# A nanobody against a helical surface of a bacterial GTP-binding protein

A glutamine, whose side-chain amide can both donate and accept hydrogen bonds, sits among charged and aliphatic neighbors on a helical surface of a bacterial GTP-binding protein. That protein, or possibly one domain of it, was the target in this case.

Target sequence: MFGESHDLLHEFPEHKERIHQLKMENHHFARLFTQYDELEHEIHRIQQGIETPSDETVENLKKQRLYLKDQLLAMINQH

Starting nanobody: DVQLQASGGGSVQAGGSLRLSCVASQNVFDGGTAGWYRQVPGSQRERVALIILDVTLYAGSVEGRFTISRDNAKNSIYLQMNNLKPEDSAVYYCRAMPDEAYWGQGTQVTVSS

The predicted pose of the binder on its target:
Amino acid sequence: MFGESHDLLHEFPEHKERIHQLKMENHHFARLFTQYDELEHEIHRIQQGIETPSDETVENLKKQRLYLKDQLLAMINQH
Amino acid sequence: DVQLQASGGGSVQAGGSLRLSCVASQNVFDGGTAGWYRQVPGSQRERVALIILDVTLYAGSVEGRFTISRDNAKNSIYLQMNNLKPEDSAVYYCRAMPDEAYWGQGTQVTVSS
């Protein structure tokens, strides 16, 4: 299945309204969300073979994606 | 309003070096995605180098020759370009993406054989 992504809106549709609210009201959240989205797009490009960085670089990108996801979910769940 | 000013372009012979600079009017590079892109007339803008958090990425055509760096104290990013080739001739644009994308106006690089 081509095109499936790990972005937060796709992965957690039940949080869609909360995410939109936080992006408008919290500049820190908006910045992290943008970084997550950029990181997801880059990992997708690597998985498609468009870019072929080292295995270490890919592992670092995936670790950073997980870190950002955890931070974003923690902020979403704070009410 | 965020303004990015790219500079450091010029004419150089093949094998030469240039260092591009991009200065932001605000702190937009710290904690954000930043990069350098280039465009030849009639083509789409091509990603050359990118910083995502602490990871740097390069287009295959420039890997080993170009180095992107960031100086948060000066609100700046740089592109060190070594062993330049005629194929590297283009207008180079810097980009910052703290929460939305900002672009510089570009700086021309011309590499003659």

Residues are numbered sequentially along each chain, not by an antibody convention. All structures and binding effects were computed, and none was tested by experiment. Each candidate carried one substitution and was compared with the baseline, the best design up to that point. The starting nanobody could not be placed reliably on the target.

## Valine in place of Ile52

Taken alone, valine in place of Ile52 was predicted to give looser binding than the baseline. The substitution removed a carbon from a branched side chain in the binder's CDR2. Neither version had a dependable placement, so contacts could not explain the difference.

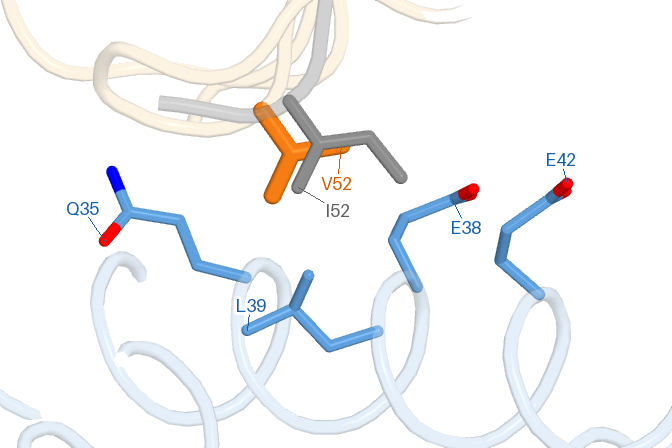
Valine (orange) in place of Ile52 (gray), with target Gln35, Glu38, Leu39 and Glu42 (blue). Here and below, any dashes link polar atoms that lie close in one sampled model; some don't hold up in repeat predictions, and the text doesn't count them.

## Asparagine in place of Asp54

Asparagine in place of Asp54 left predicted binding about unchanged. The neutral amide, also in CDR2, only grazed target Gln64. Removing the charge apparently offered little, and the baseline kept its aspartate.

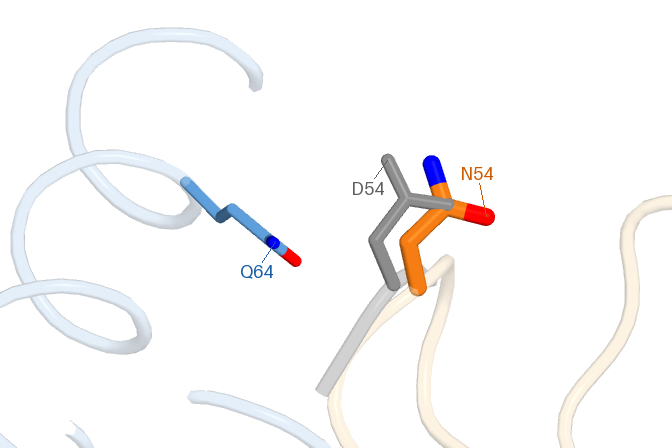
Asparagine in place of Asp54, with target Gln64.

## Glycine in place of Leu53

As far as modeled binding went, glycine in place of Leu53 was detrimental. The binding geometry remained uncertain. Glycine removes a hydrophobic side chain and loosens the backbone, and either change could have mattered in CDR2.

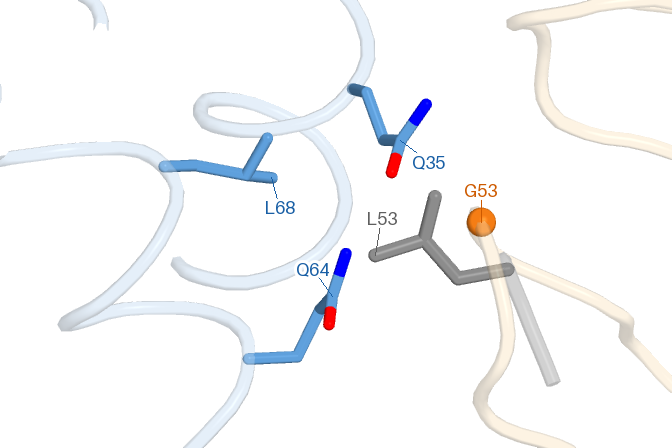
Glycine in place of Leu53, with target Gln35, Gln64 and Leu68.

## Histidine in place of Leu57

The computed outcome of histidine in place of Leu57 was a loss of engagement. A polar ring replaced an aliphatic CDR2 side chain, but with the complex still poorly defined, no particular contact could be blamed.

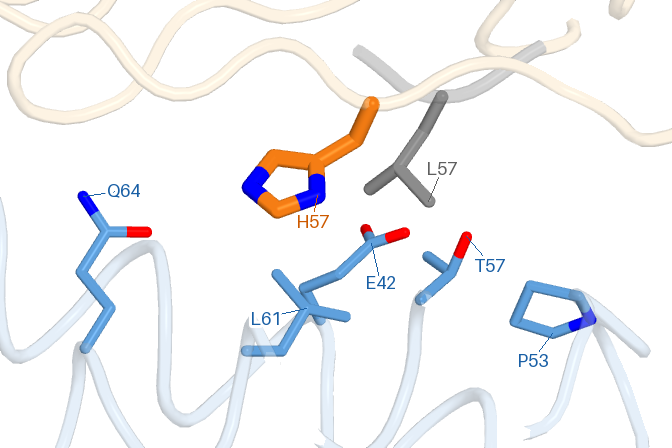
Histidine in place of Leu57, with target Glu42, Pro53, Thr57, Leu61 and Gln64.

## Proline in place of Ile52

According to the prediction, proline in place of Ile52 made the binder worse at holding the target. Again no trustworthy placement emerged. Proline and valine both offer less hydrophobic reach than isoleucine, a possible common reason for their losses.

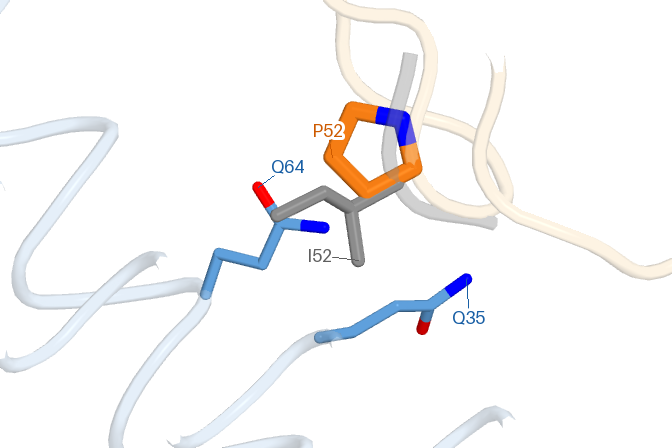
Proline in place of Ile52, with target Gln35 and Gln64 and the old binder laid onto the new pose.

## Phenylalanine in place of Val55

On its own, phenylalanine in place of Val55 was expected to loosen binding. The aromatic ring added considerable bulk to CDR2 without settling the complex, so the cause stayed unclear. The starting sequence remained the baseline.

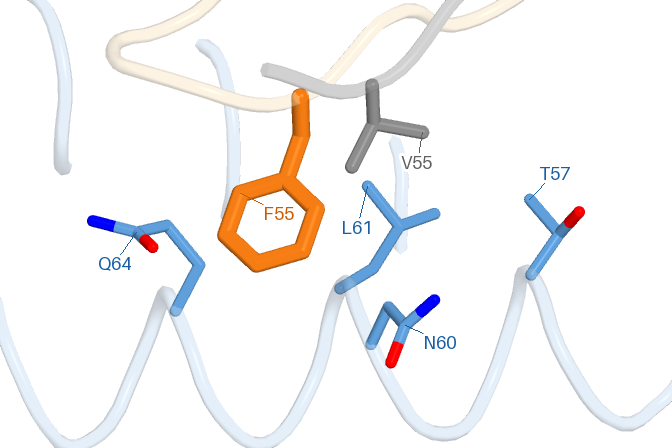
Phenylalanine in place of Val55, with target Thr57, Asn60, Leu61 and Gln64.

## Tyrosine in place of Pro98

Tyrosine in place of Pro98 strengthened predicted binding, and this candidate became the baseline. The binder now had a defined position, with CDR3 residue Tyr98 lying against target Arg31 and its backbone hydrogen-bonded to target Gln35. An aromatic ring offers a broad face to an arginine side chain, and removing proline frees the backbone. Both effects may have contributed.

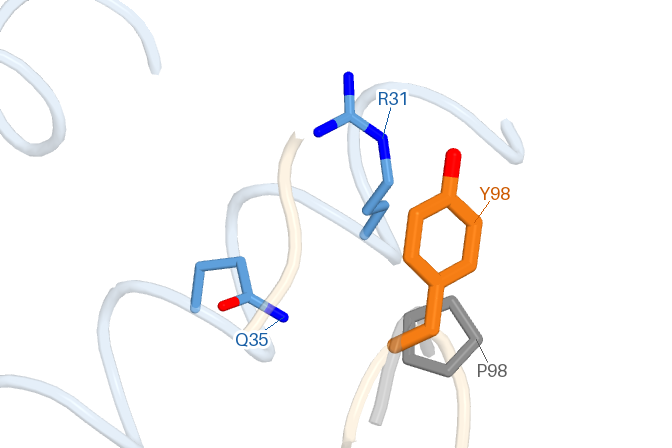
Tyrosine in place of Pro98, with target Arg31 and Gln35.

## Isoleucine in place of Val55

For modeled binding, isoleucine in place of Val55 was beneficial, and it joined Tyr98 in the baseline. Both side chains rested against target Asn60 and Leu61. Since the partners were unchanged, the extra carbon probably improved the fit to the same patch.

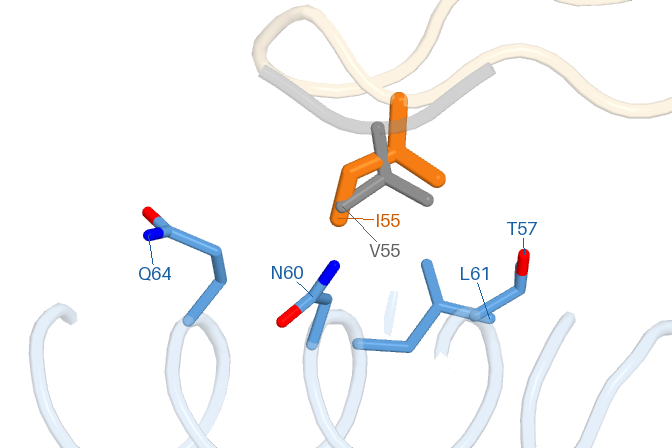
Isoleucine in place of Val55, with target Thr57, Asn60, Leu61 and Gln64.

## Proline in place of Tyr98

The predicted outcome of proline in place of Tyr98, a reversion, was a loss. Proline merely brushed target Arg31 and Thr34, and binder residues 33, 97 and 98 lost their hydrogen bonds to target Gln35. New packing of binder Thr33, Leu53 and Ile55, against target Glu38, Gln35 and Gln64 respectively, evidently did not compensate.

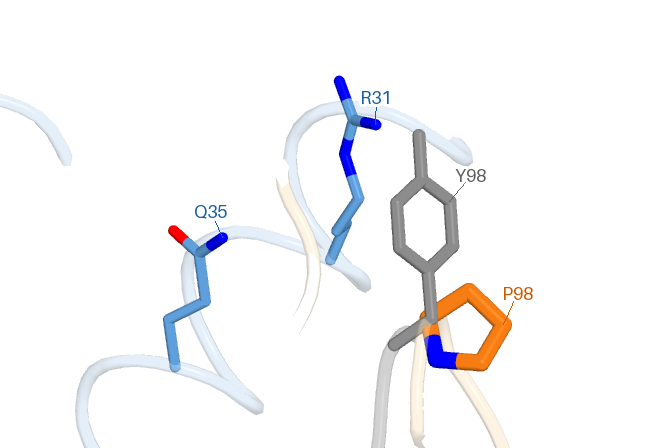
Proline in place of Tyr98, with target Arg31 and Gln35.

## Methionine in place of Ile55

In the model, methionine in place of Ile55 made the binder worse at holding the target. It still met target Asn60 and Leu61, but the backbone hydrogen bonds from binder Tyr98 to target Gln35 and binder Asp99 to target Thr34 disappeared. The longer, unbranched chain may have shifted the binder enough to disturb CDR3.

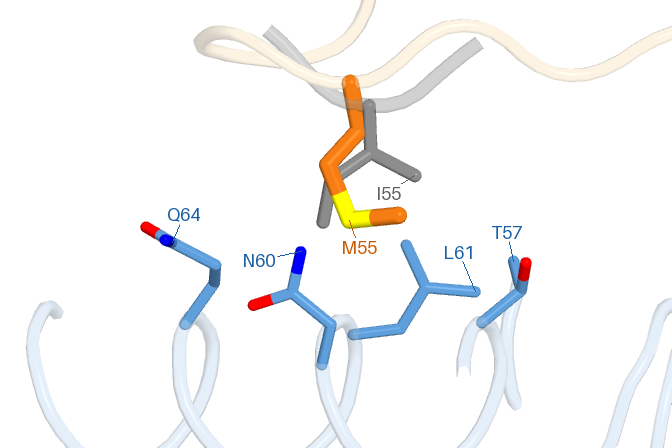
Methionine in place of Ile55, with target Thr57, Asn60, Leu61 and Gln64.

## Serine in place of Ile55

Taken alone, serine in place of Ile55 was expected to bind less tightly than the baseline. Close contact with target Asn60 and Leu61 dwindled to a light touch. Serine was probably too small and polar to cover the leucine.

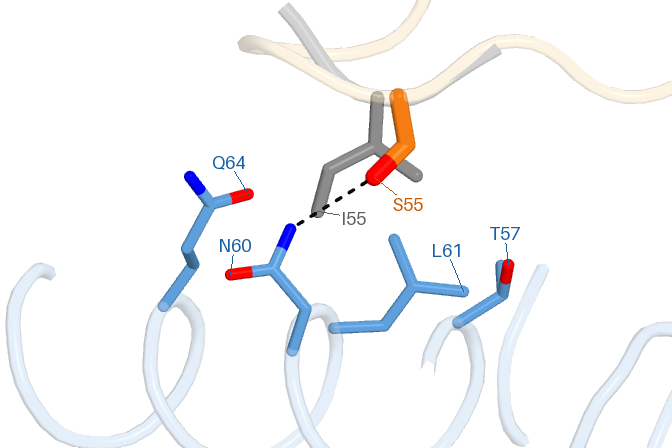
Serine in place of Ile55, with target Thr57, Asn60, Leu61 and Gln64.

## Leucine in place of Tyr98

Leucine in place of Tyr98 weakened computed binding. Leucine still leaned on target Arg31, but the backbone hydrogen bonds from binder residues 33, 97 and 98 to target Gln35 were lost. The backbone of binder Gly31 also switched partners, from Arg31 to Gln35. Together with the proline result, this suggested that the tyrosine side chain itself helped align the loops, and that a freer backbone was not enough.

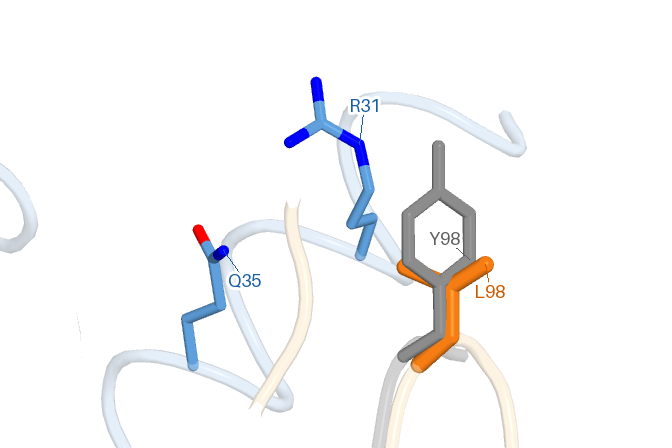
Leucine in place of Tyr98, with target Arg31 and Gln35.

## Serine in place of Asp99

As far as predicted binding went, serine in place of Asp99 was detrimental. This CDR3 position gave up its backbone hydrogen bond to target Thr34 and kept only marginal contact. Binder Thr33 and Met97 lost their hydrogen bonds to target Gln35, although binder Gly31 gained one. Because aspartate had bonded through its backbone, its side chain may have served to shape the loop.

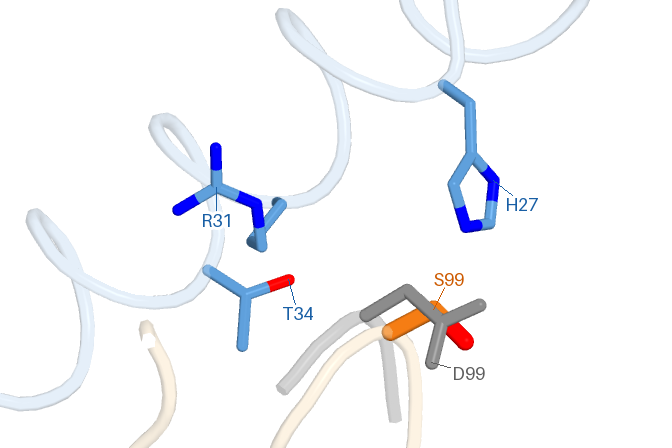
Serine in place of Asp99, with target His27, Arg31 and Thr34.

## Leucine in place of Gly31

The modeled result of leucine in place of Gly31 was poorer engagement. The CDR1 glycine had made a backbone hydrogen bond to target Arg31, whereas leucine only skimmed Arg31 and Gln35. Binder Thr33 gained contact with target Glu38, but binder Tyr98 and Asp99 lost their backbone bonds to Gln35 and Thr34. Glycine probably allowed an approach or a backbone shape that leucine could not.

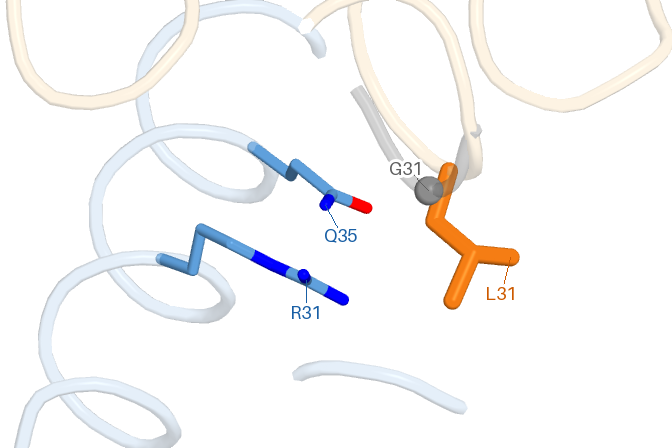
Leucine in place of Gly31, with target Arg31 and Gln35.

## Aspartate in place of Leu57

According to the prediction, aspartate in place of Leu57 made the binder far worse at holding the target. Leucine had nestled against target Glu42, Pro53 and Leu61, whereas the candidate could no longer be placed reliably. A carboxylate would cover those hydrophobic surfaces poorly and could repel Glu42. The earlier loss with histidine was also consistent with a preference for a nonpolar residue.

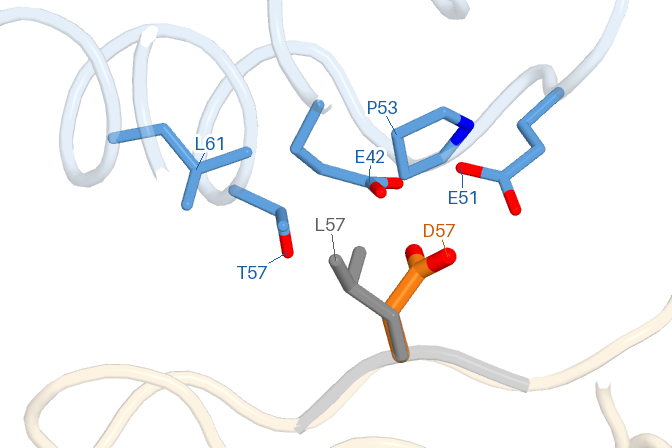
Aspartate in place of Leu57, laid onto the earlier design's pose, with target Glu42, Glu51, Pro53, Thr57 and Leu61.

## Asparagine in place of Ile55

On its own, asparagine in place of Ile55 was predicted to loosen binding. It kept contact with target Leu61 and formed a hydrogen bond to target Gln64, but no longer rested on Asn60. Binder Thr33 and Tyr98 also lost their backbone bonds to target Gln35. The new polar contact apparently counted for less than the fit that isoleucine had provided.

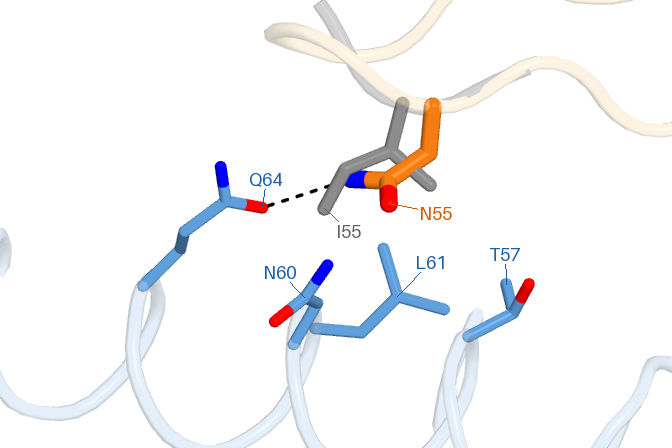
Asparagine in place of Ile55, with target Thr57, Asn60, Leu61 and Gln64.

## Aspartate in place of Thr33

Aspartate in place of Thr33 greatly weakened predicted binding. The CDR1 threonine had hydrogen-bonded to target Gln35 through its backbone and its side chain, while the aspartate candidate had no dependable placement. Losing the hydroxyl donor and bringing a negative charge near target Glu38 were both plausible causes.

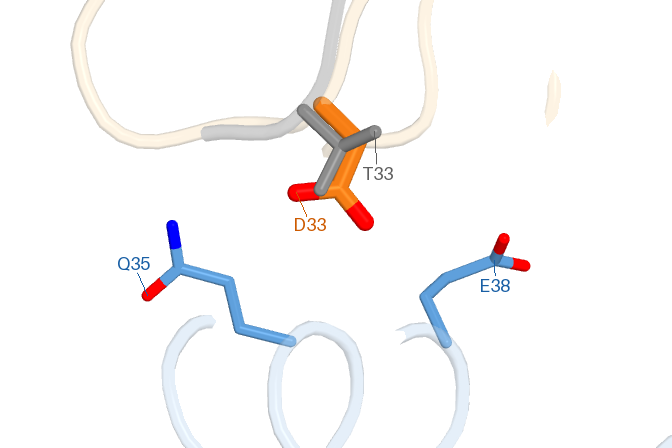
Aspartate in place of Thr33, with target Gln35 and Glu38.

## Alanine in place of Met97

For computed binding, alanine in place of Met97 was beneficial, and it was carried forward. This CDR3 position kept its backbone hydrogen bond to target Gln35 and its contact with target Glu38, while giving up packing against target Thr34. Binder Thr33 also came to rest on Glu38. The smaller side chain may have let the loops settle more closely on the helix.

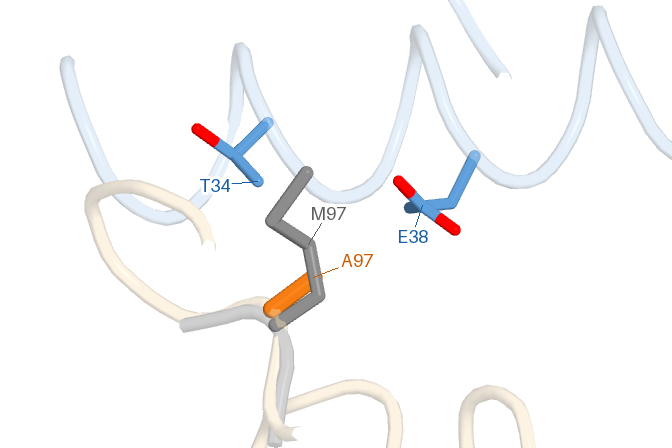
Alanine in place of Met97, with target Thr34 and Glu38.

## What the predictions favored

The best design combined Ile55, Ala97 and Tyr98. It was predicted to bind far better than the starting nanobody, although confidence in its modeled interface was only moderate.

Final nanobody: DVQLQASGGGSVQAGGSLRLSCVASQNVFDGGTAGWYRQVPGSQRERVALIILDITLYAGSVEGRFTISRDNAKNSIYLQMNNLKPEDSAVYYCRAAYDEAYWGQGTQVTVSS

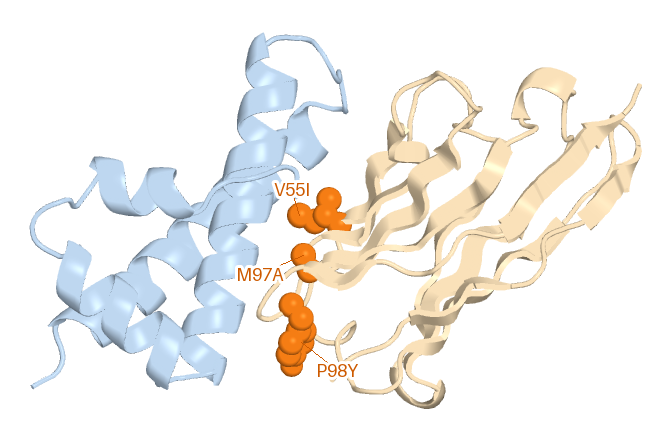
The final complex, with the target pale blue, the binder pale orange and the side chains that differ from the start as orange spheres.

The predictions favored a network of hydrogen bonds centered on target Gln35, supplied by binder Thr33 and the backbones of Ala97 and Tyr98. Beside it, the backbone of binder Gly31 engaged target Arg31, and those of Tyr98 and Asp99 engaged target Thr34. The preferred residues were glycine at binder position 31, threonine at 33, a small side chain at 97, tyrosine against the arginine at 98, and aspartate at 99.

In CDR2, the models favored medium-sized, branched aliphatic residues. Binder Ile52 lay against target Glu38 and Leu39, Leu53 against Leu39, Gln64 and Leu68, Ile55 against Asn60 and Leu61, and Leu57 against Glu42 and Pro53. The target's acidic residues also formed salt bridges, Glu38 with binder Arg95, and Glu42 and Glu51 with the binder's framework Arg47, despite the like charge of target Arg45 nearby. Neither binder arginine was varied, so their contributions remained untested.

Above all, the predictions disfavored negative charge at binder positions 33 and 57, near the target's glutamates. They also weighed against trimming positions 52 and 53, placing polar, long or aromatic side chains at 55, adding bulk at 31, and gaining a new contact at the expense of the hydrogen bonds around target Gln35.